# Fitting a nanobody to a Moraxella Fis-like protein

An arginine on a target helix stood out in this site: the nanobody's CDR3 loop met it with packing, hydrogen bonds and a salt bridge. The target was a putative Fis-like DNA-binding protein from Moraxella.

Target sequence: MIDYTKTPDQPLSVYVEHAVQKFFENADTEHAGRLYEVFLHDLEQSLFAATLRHTNGNQSKTAELLGMNRGTLRTKLKFHGLI

Starting nanobody: QWQLVESGGGLVQAGGSLRLSCTASGFTVSSNRMAWYRQTAGNEREWVAFIYRKGYPIYAKSVKGRFTISRDNAKNTVYLQMNSLKPEDTAVYYCATRRVSYRIEEDKSYWGQGTPVTVSS

Backbone model:
Amino acid sequence: MIDYTKTPDQPLSVYVEHAVQKFFENADTEHAGRLYEVFLHDLEQSLFAATLRHTNGNQSKTAELLGMNRGTLRTKLKFHGLI
Amino acid sequence: QWQLVESGGGLVQAGGSLRLSCTASGFTVSSNRMAWYRQTAGNEREWVAFIYRKGYPIYAKSVKGRFTISRDNAKNTVYLQMNSLKPEDTAVYYCATRRVSYRIEEDKSYWGQGTPVTVSS
Repeated sequence: MIDYTKTPDQPLSVYVEHAVQKFFENADTEHAGRLYEVFLHDLEQSLFAATLRHTNGNQSKTAELLGMNRGTLRTKLKFHGLI
Repeated sequence: QWQLVESGGGLVQAGGSLRLSCTASGFTVSSNRMAWYRQTAGNEREWVAFIYRKGYPIYAKSVKGRFTISRDNAKNTVYLQMNSLKPEDTAVYYCATRRVSYRIEEDKSYWGQGTPVTVSS
């Protein structure tokens, strides 16, 4: 298990590439058929949860930090059960 | 208050089948990514299958073409249909989910008690 508190700073693309590599190493990709959706779901859920945590639940500030329309963000937050 | 209860484990001969059930309370299975994991003695738990909120499943390579995860929203239950079982599938099987929350004290994983599966030669 990677301890992110001890990982040196690296571009986001390095972490994403590693996650994709792990997916192909461990998952049955012939039956998955959903690589984009799996990664998008997990990315959105994690990004929104972490940003909301940073703003102490402030949806307007969260939308500002993410560069997203507030209505769009609210819809996605509801989808992920964050509100 | 979120709880998961597994059932359906037992002893089965190699080549046989079992269906595991995981009934949830406190939340709806269709609103969460649900997972099956398994653990053999002396090893970390390994994931077996996930079912995402939109209903699409993903599987570990080790269960390629043999296991099927599904859910029954009316019964608030997730299933793992295990076919063509091998002795290597012997493990305690756990149902799991994560409650994602921006409030740290509410963001945690929930596990069932586990249901043992033994596959004999």

All structures and binding outcomes here were computed, and none was measured. Numbering runs sequentially along each chain, without an antibody scheme. Residues belong to the nanobody unless labelled as the target's, and each trial mutated the incumbent, the best design so far.

## 1. Y52L

Y52L was predicted to be harmless, and the starting design remained the incumbent. In CDR2, Y52 lay against target V38, H41 and D42, hydrogen bonding to the aspartate. Leucine reached target R34 and V38 without that bond, and some contacts elsewhere disappeared, at no apparent cost.

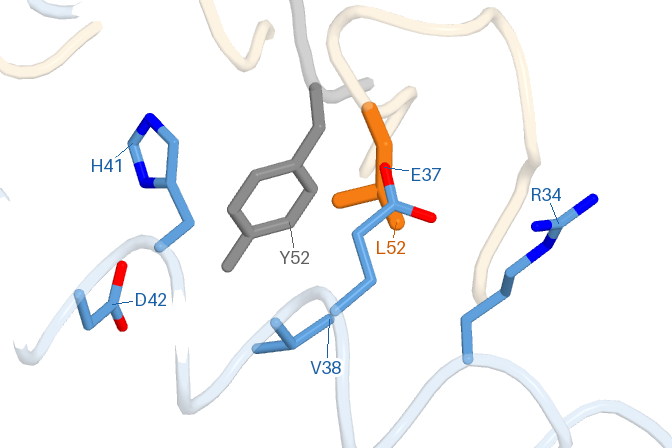
Y52L near target R34, V38, H41 and D42, with the old side chain gray, the new one orange and target residues blue. Only one of the repeated predictions is pictured each time, with dashes for its possible hydrogen bonds; a bond that most other predictions lack is treated as absent in the text.

## 2. K54L and D107W

Together, K54L and D107W scored below the incumbent. K54 in CDR2 had rested on target F79, while D107 in CDR3 formed a salt bridge with target R53. The variant could not be placed reliably, so losing that charge pair was only a plausible cause.

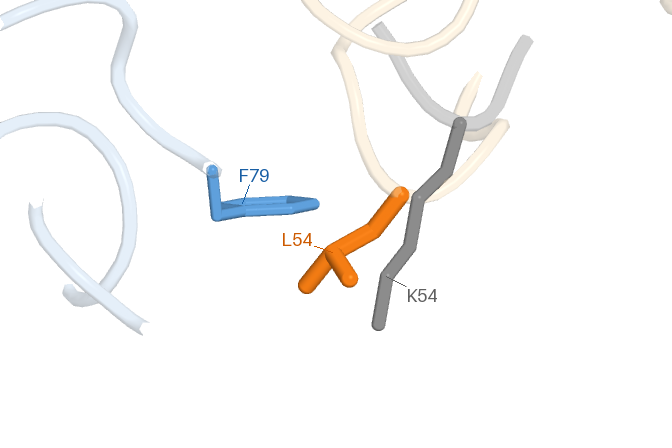
K54L beside target F79.

## 3. Y52G and S101L

The Y52G and S101L variant was predicted to bind worse. Glycine removed the ring that covered target V38, H41 and D42, and leucine enlarged a CDR3 residue whose backbone had bonded to target R53. The new arrangement was uncertain, and neither mutation could be blamed alone.

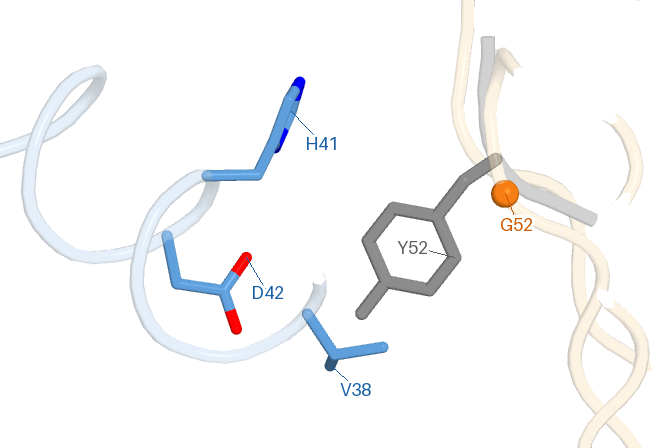
Y52G with target V38, H41 and D42.

## 4. V100I and S101I

V100I with S101I underperformed in silico. V100 had nestled against target Q45 and L82, next to the backbone bond from S101 to target R53. Larger branched side chains may have crowded this part of CDR3, though no dependable model showed it.

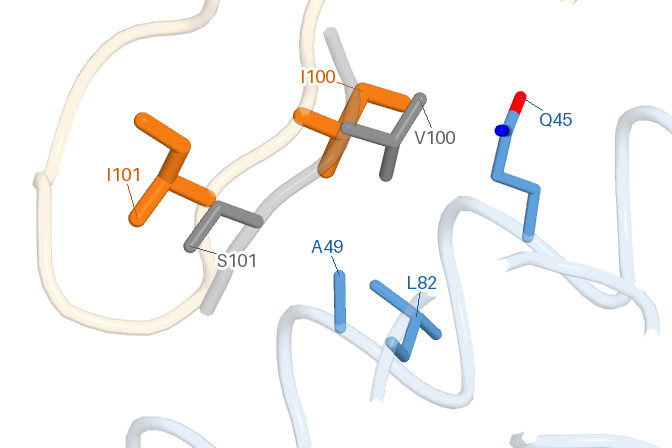
V100I and S101I near target Q45, A49 and L82.

## 5. R33D and I58N

Combining R33D and I58N was predicted to be harmful. R33 in CDR1 had paired with target D42, and I58 in CDR2 had touched target V38. The variant's geometry was unresolved, but either charge repulsion or a polar amide facing valine could have been responsible.

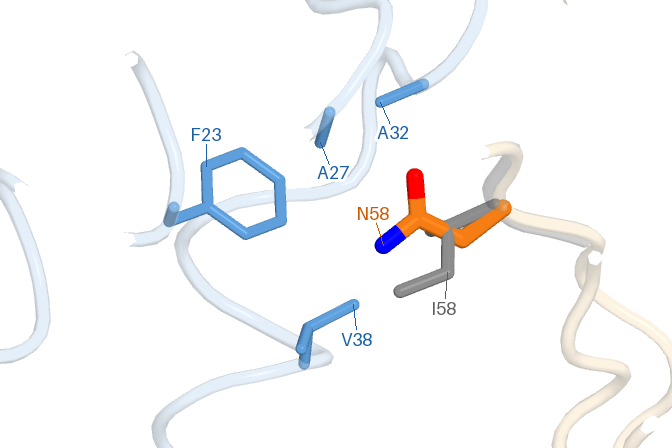
I58N laid onto the earlier design's pose, with target F23, A27, A32 and V38.

## 6. S101M and D107W

S101M plus D107W scored below the incumbent. Both original residues had engaged target R53, and their replacements had no trustworthy placement. As in trial 2, suspicion fell on the missing salt bridge, but D107W was never tested alone.

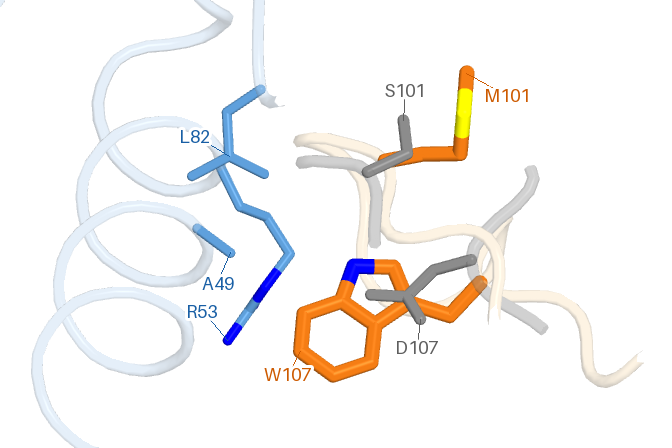
S101M and D107W around target A49, R53 and L82.

## 7. Y52R

On its own, Y52R was predicted to be harmful. Arginine might have paired with target D42, tyrosine's hydrogen-bond partner, but no convincing complex emerged. Perhaps another long, positive side chain fitted poorly among the nanobody's R33, R53 and K54.

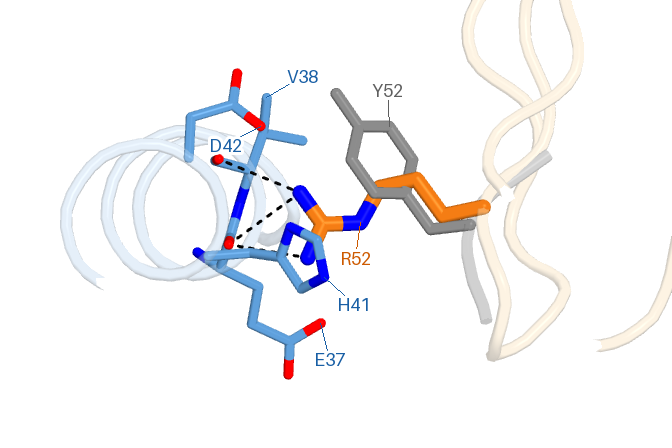
Y52R near target E37, V38, H41 and D42.

## 8. R33K and Y102F

R33K and Y102F scored level with the incumbent and were not kept. Lysine preserved the salt bridge to target D42. In CDR3, phenylalanine retained tyrosine's contacts with target L52, R53 and G57 and added target A49. Conserving the charge and the ring apparently sufficed.

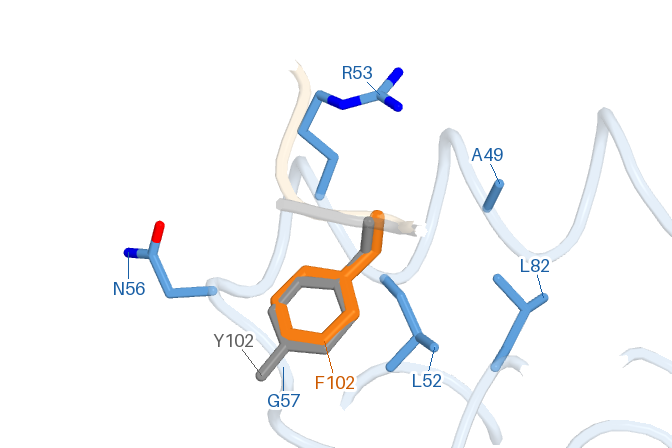
Y102F among target A49, L52, R53 and G57.

## 9. Y52T

Y52T outperformed the starting design in silico and became the incumbent. Threonine only grazed target V38, giving up tyrosine's contacts with target H41 and D42, while F50 now leaned on that valine. K54 lost target F79, and Y56 lost target E37. These changes, mostly losses, did not explain the gain.

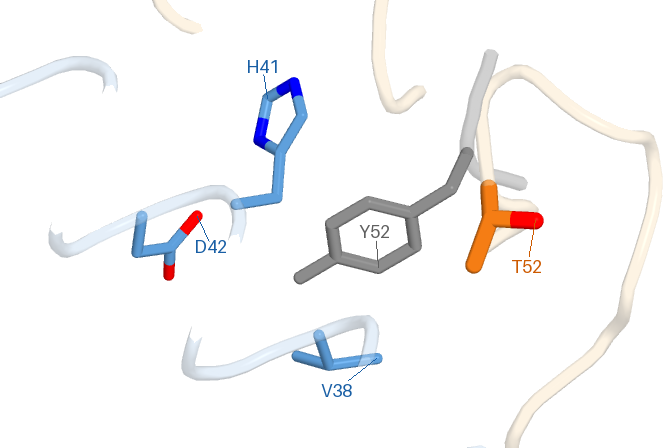
Y52T beside target V38, H41 and D42.

## 10. Y56W and Y102R

With Y56W and Y102R, the nanobody was predicted to bind far worse. Y56 in CDR2 had touched and hydrogen bonded to target R34, while Y102 covered target A49, L52, R53 and G57. No reliable structure distinguished the likely causes: excess bulk at 56, or a positive charge facing target R53.

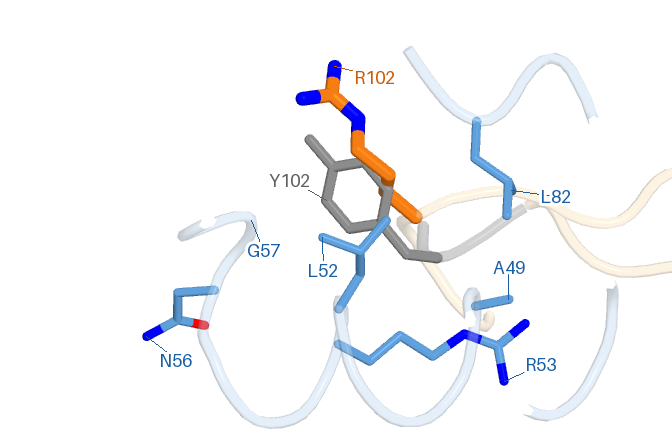
Y102R with target A49, L52, R53 and G57.

## 11. Y56F

Y56F made no appreciable difference in silico, so the incumbent stayed. Phenylalanine still lay along target R34 but could not hydrogen bond to it, suggesting that the hydroxyl contributed little here.

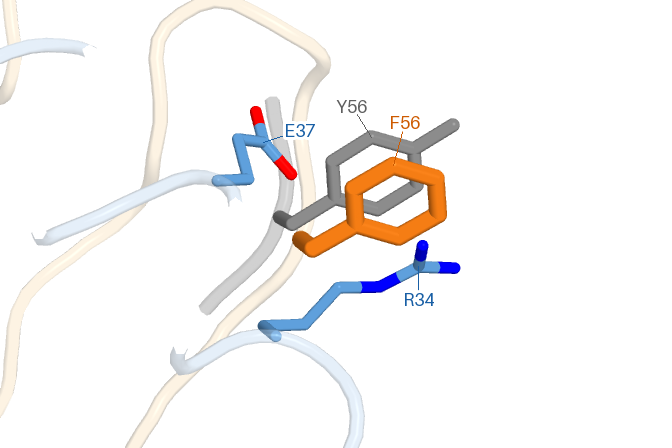
Y56F next to target R34 and E37.

## 12. T52Y and R53S

T52Y with R53S scored above the incumbent, and both were carried forward. Tyrosine regained its hold on target V38, H41 and D42. K54 returned to target F79, and I58 replaced F50 against target V38. The nanobody's R53 had bonded to the backbone of target F79, a residue that serine merely brushed.

Because this design differed from the start only by R53S, that mutation accounted for its advantage over the start. A smaller, uncharged residue may have let CDR2 settle more comfortably.

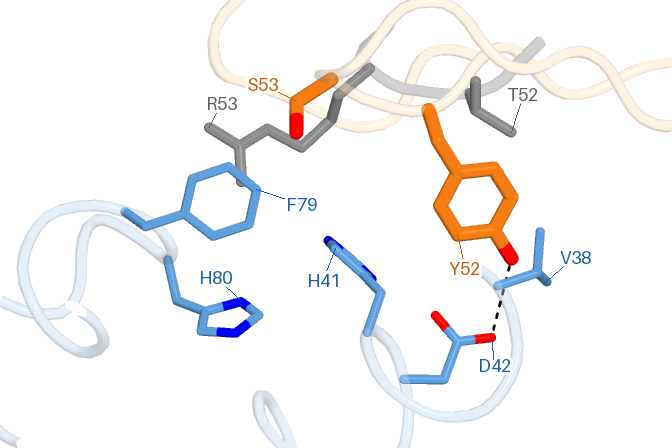
T52Y and R53S near target V38, H41, D42 and F79.

## 13. I58V

I58V was predicted to be harmless but was not adopted. Valine touched target F23 and V38 just as isoleucine had, so this hydrophobic patch seemed to tolerate a slightly shorter side chain.

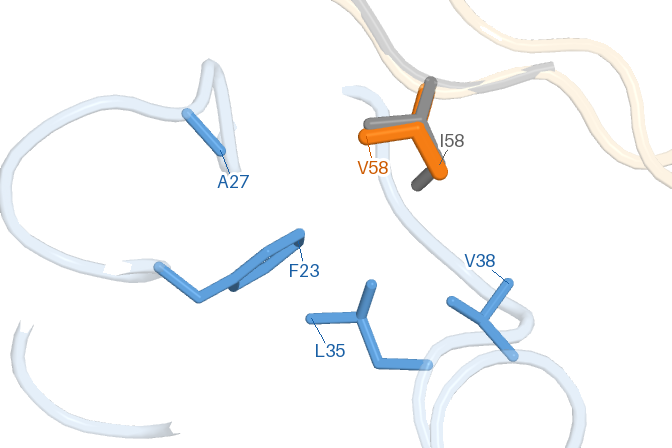
I58V among target F23, A27, L35 and V38.

## 14. Y52L

Y52L scored far below the incumbent. Leucine kept target V38 but lost target H41 and D42. K54 also left target F79, I58 left target V38, and framework K64 traded contact with target E30 for a salt bridge to target D28.

The same mutation had been neutral in trial 1, with arginine at nanobody position 53. With serine there, the loop may have depended more on its tyrosine.

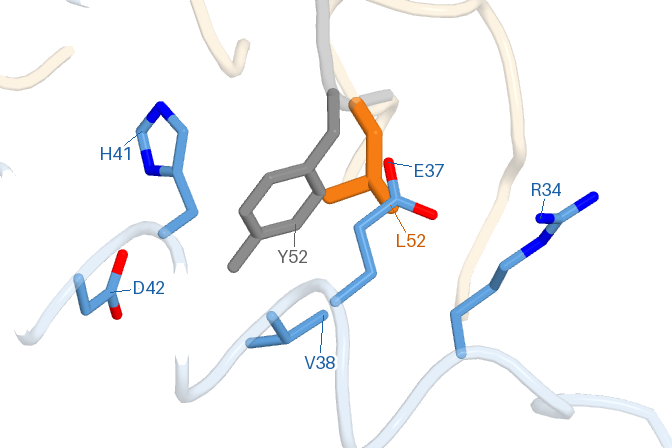
Y52L alongside target R34, V38, H41 and D42.

## 15. S53P and Y102W

The pairing of S53P and Y102W was predicted to be helpful and gave the new incumbent. Where serine had skimmed target F79, proline sat against target H41. Tryptophan kept the backbone bond to target R53 and the packing on target L52, R53 and G57, extending it to target A49 and N56. A stiffer CDR2, a broader ring or both could have helped.

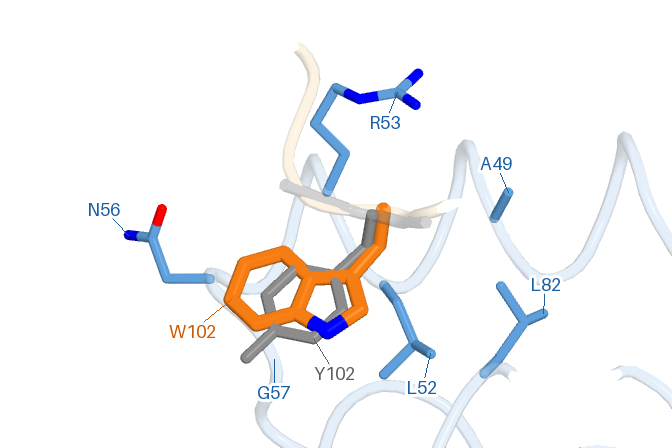
Y102W with target A49, L52, R53, N56 and G57.

## 16. Y56F and S101D

Y56F and S101D together underperformed in silico. Phenylalanine kept tyrosine's contacts with target R34, E37 and V38, and aspartate kept the backbone bond to target R53. CDR3 gained hydrogen bonds to target R53, G81 and L82, but packing was lost between I104 and target R53 and between Y52 and target D42. The earlier neutrality of Y56F pointed tentatively to S101D, although the background had changed.

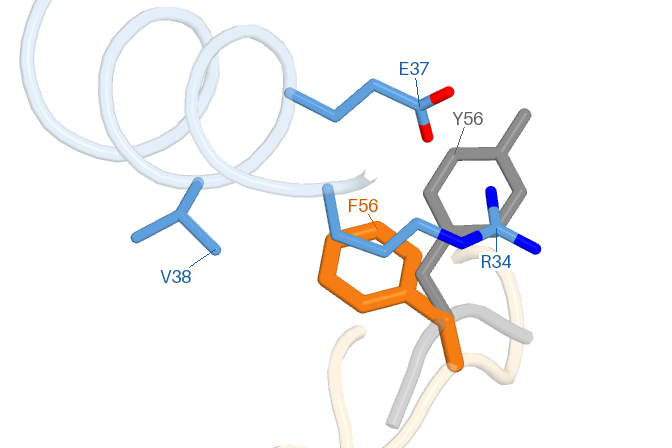
Y56F beside target R34, E37 and V38.

## 17. Y56N and Y59F

Y56N with Y59F scored about the same as the incumbent, which was retained. Asparagine stayed on target R34 and exchanged target E37 and V38 for packing and a backbone bond with target G33. F59 in CDR2 preserved the backbone bond to target D28, which needed no hydroxyl, while framework K61 lost its bond to target F24.

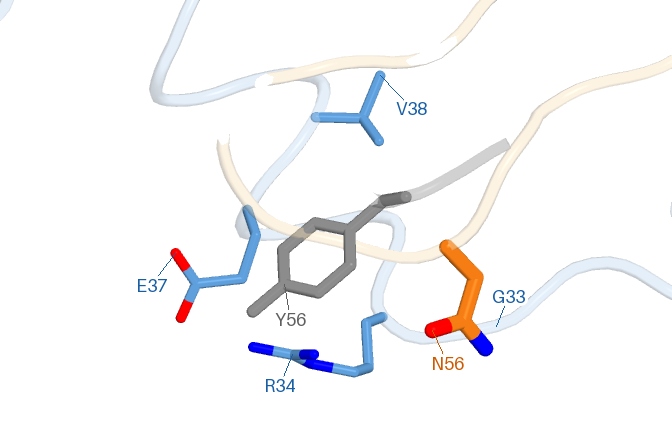
Y56N near target G33, R34, E37 and V38.

## What this target wants from a binder

The best design came from trial 15. It differed from the start by R53P and Y102W and was predicted to bind far better, with a confidently modelled interface.

Final nanobody: QWQLVESGGGLVQAGGSLRLSCTASGFTVSSNRMAWYRQTAGNEREWVAFIYPKGYPIYAKSVKGRFTISRDNAKNTVYLQMNSLKPEDTAVYYCATRRVSWRIEEDKSYWGQGTPVTVSS

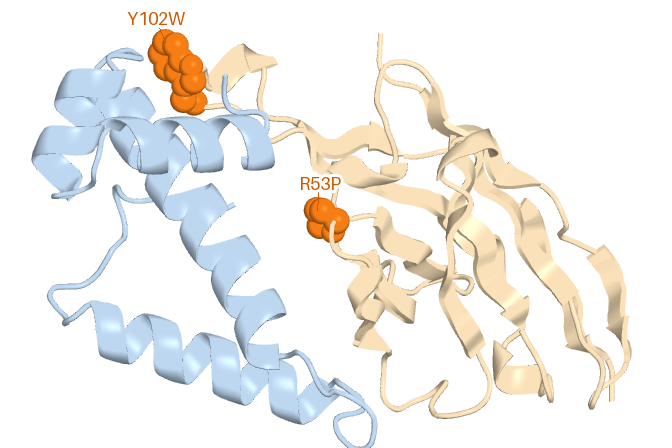
The whole final complex, with the target pale blue, the nanobody pale orange and side chains that differ from the start as orange spheres.

The predictions favored surrounding target R53 with an aromatic ring at 102, a hydrophobic side chain at 104, an acid at 107 and backbone hydrogen bonds from CDR3. Opposite target D42, they favored a positive residue at 33. Around target V38 and H41, the best combination was tyrosine at 52 beside a compact residue at 53, although the preference at 52 depended on that neighbor. Position 58 accepted isoleucine or valine, and 56 tolerated some variety. Framework W47, K61 and K64 contacted the target's F24 to E30 stretch, but were never varied.

The predictions argued against arginine at 52, and against leucine there beside S53. With less certainty, because the mutations came in pairs, they also disfavored reversing the charge at 33, removing the acid at 107, placing arginine at 102, and putting bulk or charge at 101.